Interviewer: We start with a nanobody against a STAS domain-containing protein from Micrococcales.

Target: MPNTVAADPTLPLPERGHVWLDESDPALLLMSGEVDVAVVEELRDRLGVESARGTDLAAALPQVRAVDMSAVTFADSSAVGLLAGLVMALQPAGERLAVRGIGPAVETLLEVTGLLPHLAVEG

Starting binder, numbered sequentially rather than by an antibody scheme: QVQLVESGGGLVQPGGSLRLSCAASGSISGYTVVGWYRQAPGEQRESVASMLEDFFLLYADSVKGRFTISRDNAKNTVALQMNSLKPEDTAVYYCHAVRLSRRSLRRYWGQGTQVTVSS

Predicted structure:
């Protein structure tokens, strides 16, 4: 059942992860909690895509320009793959994926993976 | 646990080429990131090239078009082909790998190899 109620990323989500499109802004992807392979596969299923590879997920999200990570507590390689796919999808147009609300742990992840220089970091 | 050992550094003239190699003591398959950092004297260590998820290639703007990262899983090696070298590329180059596992982020570094670009 699709949930049309906007998720509030400020609510504590103790280690449960979620990734969803904002109800009012289709360019905004929201993430919360611990974003792992199960969360990314759940996104794949909701998008009706055959693969949870970042490139295939990004192709199903062609309008996304920003990701709000303010409620993310940790991300594994599957989440990194999704972010990388979104970054790469925007490069042909010369656009940078915006990332909002990153805390120190997420910033460290983005730096050590080499994604941080390819992002537009917004407060 | 993985140990990383770099080789291939040296002295080269501007415009020259070098190929760095990083031998891993164990499998690097399944690491979230394998890549290269560099550090010039008095500078912070910076990312040069990264291979994410065995697929996505990311390069620092200063090296795009000149450097190419590659991997050979059969040999457990990661290479950095460096062409059109400039004096600004002078630095110690470090192989690194990152493993994300549950709530653990582990970084592994090689000992570094010196690259000097000077006429």
């Amino acid at each position: 059942m699709p949930n049309t109620v906007a998720a509030d990323p400020t609510l504590p989500l103790p280690e449960r992860g979620h990734v969803w499109l904002d109800e009012s802004d289709p360019a905004l992807l929201l993430m919360s909690g611990e974003v792992d392979v199960a969360v990314v596969e759940e996104l794949r299923d909701r998008l009706g895509v055959e693969s949870a590879r970042g490139t295939d997920l990004a192709a199903a999200l062609p309008q996304v320009r920003a990701v709000d990570m303010s409620a993310v507590t940790f991300a594994d390689s599957s989440a990194v793959g999704l972010l990388a796919g979104l970054v790469m999808a925007l490069q042909p147009a010369g656009e940078r994926l915006a990332v909002r609300g990153i805390g120190p742990a997420v910033e460290t992840l983005l730096e050590v993976t080499g994604l941080l220089p390819h992002l537009a970091v917004e407060g | 646990q993985v140990q990383l050992v770099e080789s291939g550094g040296g002295l080269v003239q501007p415009g020259g080429s070098l190929r760095l190699s990083c031998a891993a003591s164990g499998s690097i398959s399944g690491y979230t990131v394998v890549g290269w950092y560099r550090q010039a004297p008095g500078e912070q260590r910076e990312s040069v090239a990264s291979m994410l998820e065995d697929f996505f290639l990311l390069y620092a703007d200063s090296v795009k078009g000149r450097f190419t990262i590659s991997r050979d899983n059969a040999k457990n090696t990661v290479a950095l082909q460096m062409n059109s070298l400039k004096p600004e590329d002078t630095a110690v180059y470090y192989c690194h790998a990152v493993r994300l596992s549950r709530r653990s982020l582990r970084r592994y570094w090689g000992q570094g190899t010196q690259v000097t670009v000077s006429s």

How does it sit?

Designer: It lies mostly against helices. CDR2 puts Leu52 against target Val80, Thr113 and Leu115, Phe56 against target Gly54, Thr55, Gly81, Ala84 and Gly85, and Leu58 against target Leu115 and His118. CDR1's Val33 meets target Thr113, while CDR3 covers target Leu109 and Val112 and reaches target Glu34. All structures and binding effects here are computed, not measured.

Interviewer: Is the variant with p.Arg103Asp and p.Arg106Pro a weaker or stronger partner?

Designer: Neither, by prediction, so the starting design remains the incumbent. CDR3's Arg103 gives up its salt bridge to target Glu34, but neighboring Arg102 takes it over, which may compensate. Binder position 106 has no stable contact before or after.

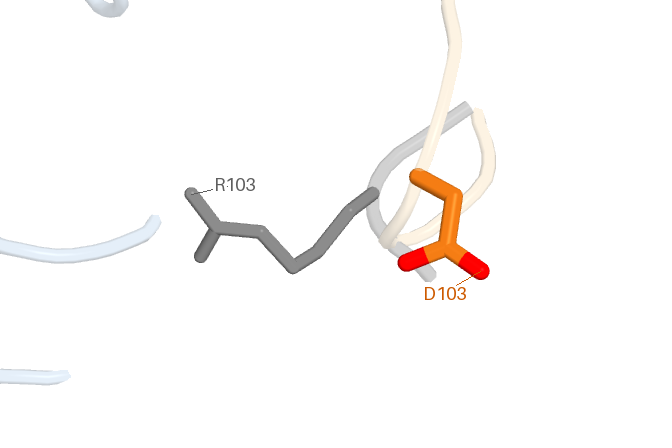
The p.Arg103Asp site, with no target residue near enough to draw; close-ups show old side chains gray, new ones orange and target residues blue. In every panel, a dashed line is a polar contact in that particular model; only those that persist from model to model count as bonds in the text.

Interviewer: Suppose p.Glu53Asp goes in. What happens to binding?

Designer: Predicted binding stays put, and the change is dropped. Glu53 in CDR2 hydrogen-bonds to target Ser77, whereas the shorter aspartate only grazes target Ser77 and Gly81. That bond seems dispensable here.

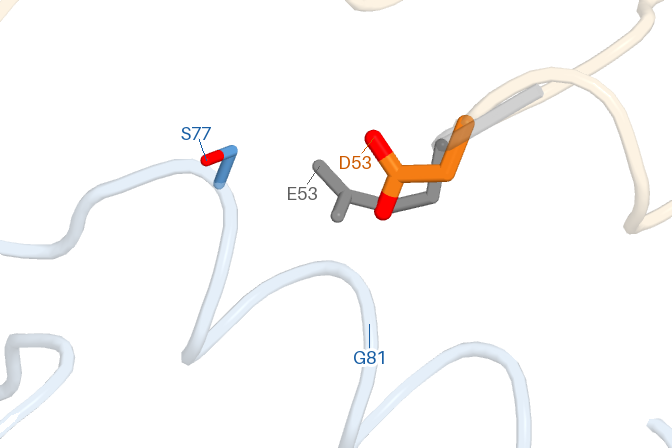
The p.Glu53Asp change with target Ser77 and Gly81.

Interviewer: Does p.Val98Ala improve affinity?

Designer: Yes, predicted affinity improves, making this the incumbent. Valine at this CDR3 position presses against target Val112. Alanine hardly reaches it, and binder His96 now makes contact there. Removing a branched side chain may let the surrounding residues settle better.

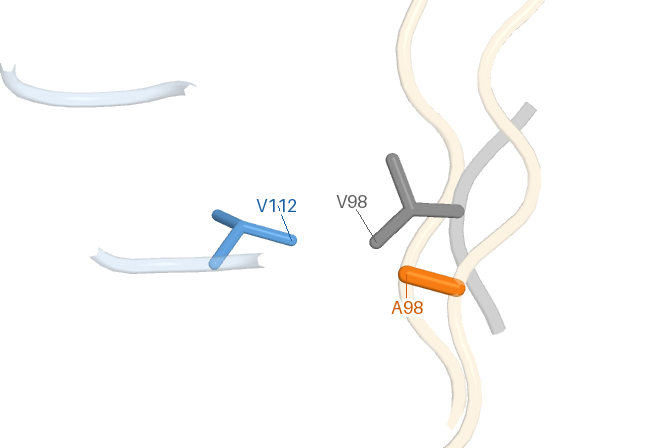
The p.Val98Ala change with target Val112.

Interviewer: If p.Leu100Tyr and p.Leu105Val were made, would binding suffer?

Designer: Yes, in the model it would, so neither is kept. In CDR3, Tyr100 retains leucine's contacts with target Asp76 and Leu109 but loses target Ser77. Val105 still meets target Val112. The larger ring may fit poorly, or valine may cover too little; the pair can't be separated.

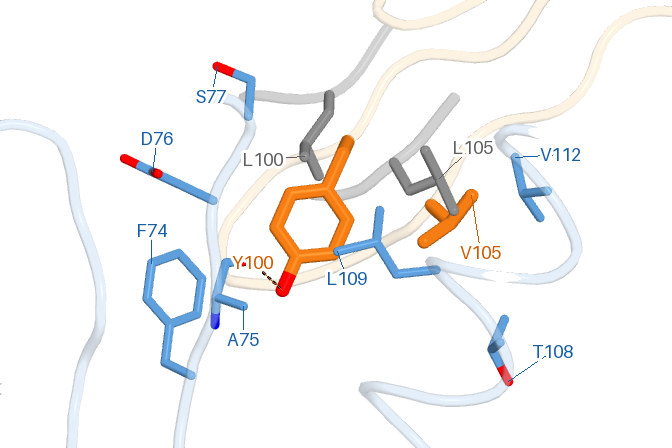
The p.Leu100Tyr and p.Leu105Val changes with target residues including Asp76, Ser77, Leu109 and Val112.

Interviewer: Is the design with p.Thr32Asp and p.Phe56Tyr a poorer binder than the incumbent?

Designer: No, it is a better predicted binder, and both changes carry forward. Tyr56 keeps most of phenylalanine's packing, including target Ala84 and Met88, and adds a hydrogen bond to the backbone of target Gly54. CDR1's position 32 goes from brushing target Thr113 to brushing target Ser77. A ring with a polar tip plausibly suits this patch, though neither change is tested alone.

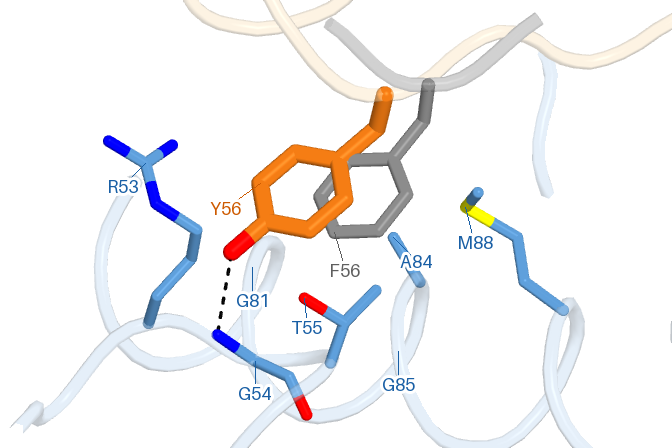
The p.Phe56Tyr change with target residues including Gly54, Thr55, Ala84 and Met88.

Interviewer: Do p.Val33Asn and p.Leu100His make a weaker or stronger partner?

Designer: Much weaker, the prediction says, and both are discarded. Asn33 still lies against target Thr113. His100 keeps target Ser77 and Leu109 but trades target Thr113 for Asp76. Both changes put polar groups where hydrocarbon was, and burying those without hydrogen-bond partners is a likely cost.

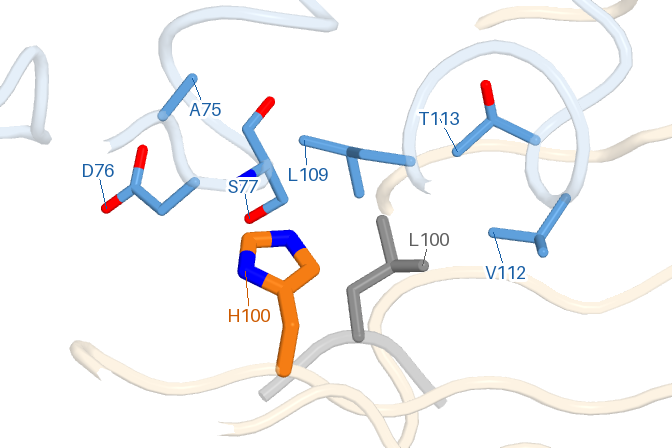
The p.Leu100His change with target residues including Asp76, Ser77, Leu109 and Thr113.

Interviewer: What happens to binding with p.Val34Leu?

Designer: Computed binding stays put, so the incumbent stands. Neither side chain at this CDR1 position makes lasting contact with the target, so the extra carbon presumably has nothing to offer it.

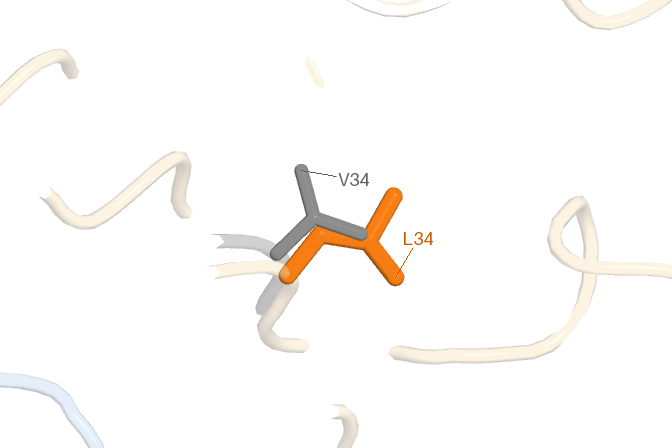
The p.Val34Leu site, with no target residue near enough to draw.

Interviewer: Can you tell me whether p.Leu105Ile improves affinity?

Designer: No, modelled affinity is steady, and leucine stays. Both isomers rest on target Thr108, Leu109 and Val112. This largely nonpolar surface seems indifferent to where the side chain branches.

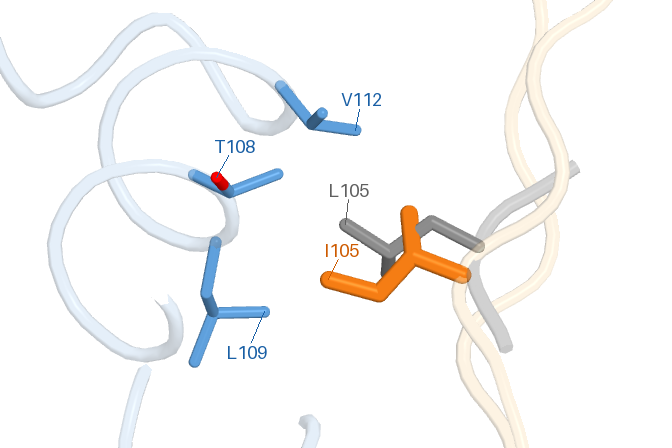
The p.Leu105Ile change with target Thr108, Leu109 and Val112.

Interviewer: Would binding suffer with p.Tyr59Met?

Designer: No, it is expected to hold steady, and the change isn't adopted. Tyr59 in CDR2 only skims target His118, as does methionine. Nearby, binder Leu52 swaps target Leu115 for Val80, with no apparent net effect.

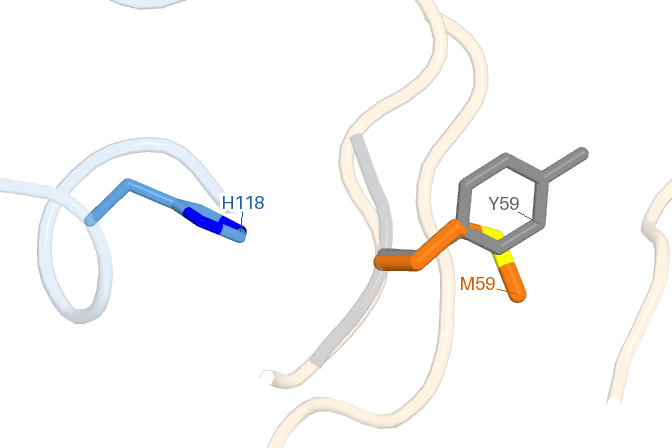
The p.Tyr59Met change with target His118.

Interviewer: Is the p.Tyr59Phe variant a poorer binder than the incumbent?

Designer: No, it is predicted to be equivalent, so tyrosine stays. Phenylalanine makes the same glancing contact with target His118, suggesting the hydroxyl contributes little.

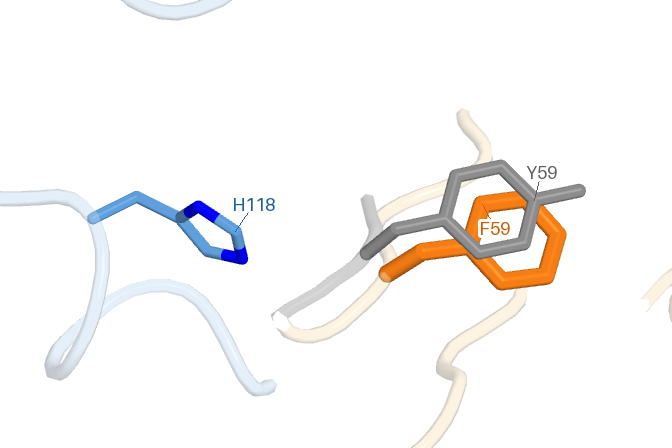
The p.Tyr59Phe change with target His118.

Interviewer: Is the design with p.Phe55Leu and p.Tyr59Arg weaker or stronger?

Designer: Weaker, by prediction, so it is set aside. CDR2's Phe55 lies against target Arg53 and Thr55, while leucine just brushes that arginine. Arg59 gains a hydrogen bond from its backbone to target His118, but binder Leu52 leaves target Thr113 and Leu115 for Val80. The lost packing may outweigh the gains, and either change could be responsible.

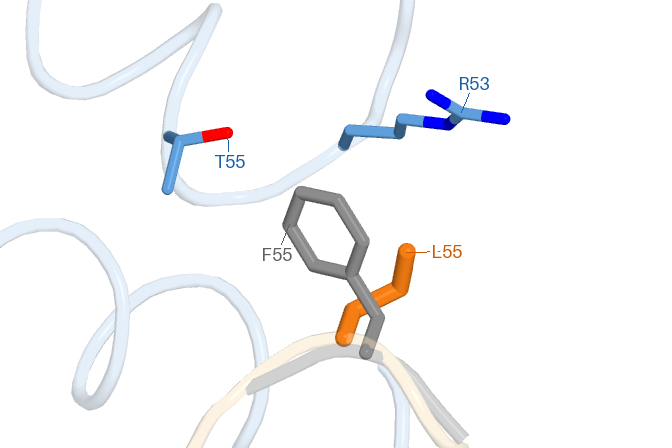
The p.Phe55Leu change with target Arg53 and Thr55.

Interviewer: Say p.Leu58Arg is introduced. What happens?

Designer: Predicted binding falls sharply, and the incumbent stays. Leu58 nestles against target Leu115 and His118; arginine abandons both for target Gly114. The pose shifts, and binder Tyr56 loses its hydrogen bond to target Gly54. A long, charged side chain apparently cannot fill this hydrophobic spot, even though the shift brings binder Asp54 a salt bridge with target Arg53.

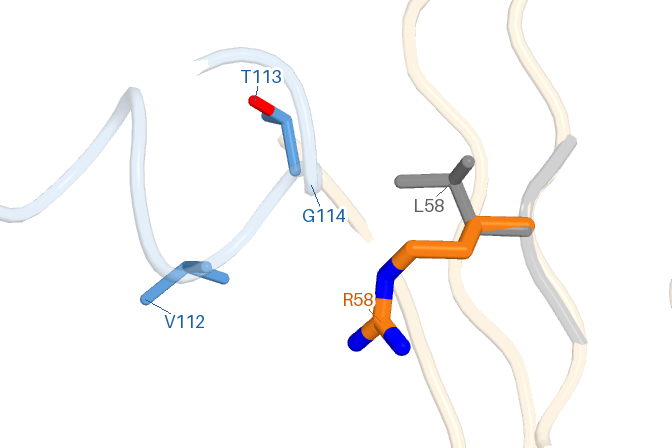
The p.Leu58Arg change with target Val112, Thr113 and Gly114, the old binder overlaid on the new pose.

Interviewer: Do p.Phe55Val and p.Leu105Trp improve affinity?

Designer: No, computed affinity is steady, and neither is retained. Val55 scarcely reaches target Arg53, so losing the ring needn't be costly, unless tryptophan offsets it. Trp105 keeps target Leu109 and Val112 but not Thr108. Binder Leu100 loses some packing, and binder Arg103 replaces Arg102 at target Glu34.

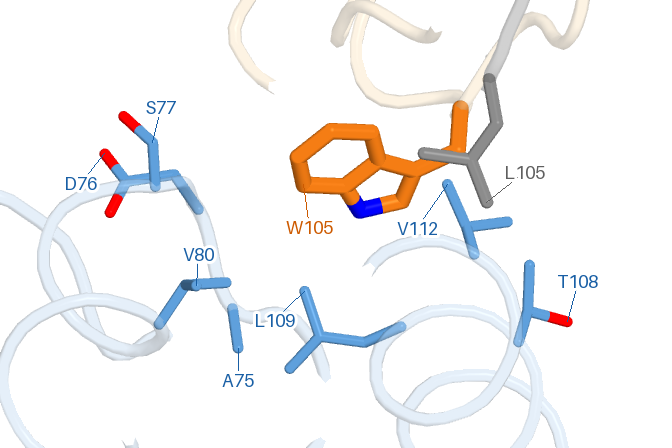
The p.Leu105Trp change with target residues including Thr108, Leu109 and Val112.

Interviewer: If p.Arg102Gly were made, would binding suffer?

Designer: No, it would hold steady in the model, and the incumbent stands. Arg102 pairs with target Glu34 and leans on target Phe74. Glycine has no side chain to do so, but binder Arg103 assumes both roles. The adjacent arginines seem to cover for each other.

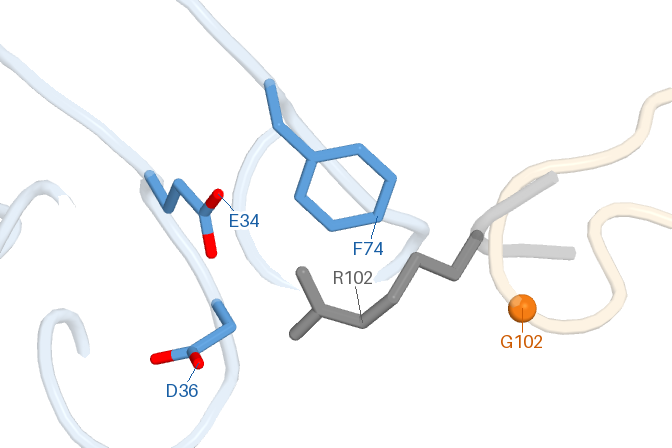
The p.Arg102Gly change with target Glu34, Asp36 and Phe74.

Interviewer: Is the design with p.Ser101Leu and p.Arg106Pro a poorer binder than the incumbent?

Designer: No, it is predicted to bind better, and it becomes the incumbent. Ser101 grazes target Phe74, whereas Leu101 makes no persistent contact, nor does either residue at binder position 106. Binder His96 also leaves target Val112. The contacts don't explain the gain. Proline might stiffen CDR3, but it brought no net benefit alongside p.Arg103Asp.

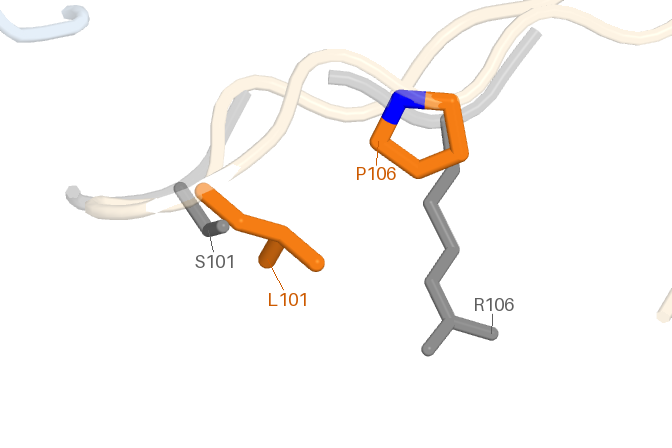
The p.Ser101Leu and p.Arg106Pro sites, with no target residue near enough to draw.

Interviewer: Which design comes out best overall?

Designer: That last one, carrying p.Thr32Asp, p.Phe56Tyr, p.Val98Ala, p.Ser101Leu and p.Arg106Pro. It is predicted to bind far better than the start, with a confidently modelled interface.

Final binder: QVQLVESGGGLVQPGGSLRLSCAASGSISGYDVVGWYRQAPGEQRESVASMLEDFYLLYADSVKGRFTISRDNAKNTVALQMNSLKPEDTAVYYCHAARLLRRSLPRYWGQGTQVTVSS

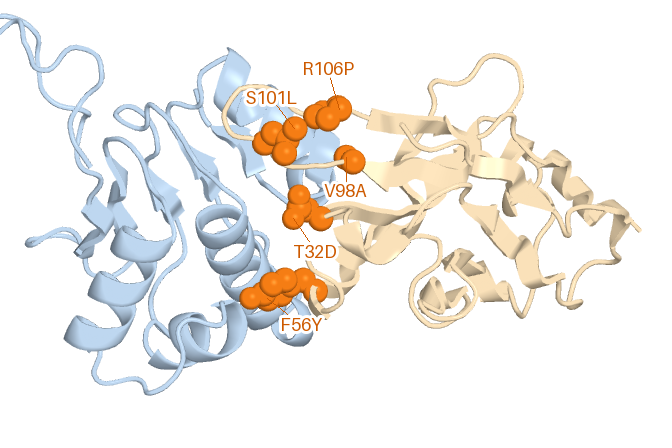
The final complex, with the target pale blue, the binder pale orange and side chains that differ from the start as orange spheres.

Interviewer: So what does this target want from a binder?

Designer: The predictions favor nonpolar coverage of its helices: binder Leu58 on target Leu115 and His118, Leu52 and Val33 around target Thr113, and Leu100 on target Leu109. Binder position 105 accepts leucine or isoleucine, while position 98 does better with alanine than valine. They also favor binder Tyr56 bonding to target Gly54, though it arrives together with Asp32, and Leu101 with Pro106, for unclear reasons. An arginine at binder position 102 or 103 can serve target Glu34, and positions 34 and 53 tolerate conservative swaps.

Above all, the predictions argue against arginine at binder position 58. With less certainty, since those changes come in pairs, they discourage polar residues at positions 33 and 100, Tyr100 with Val105, and Leu55 with Arg59.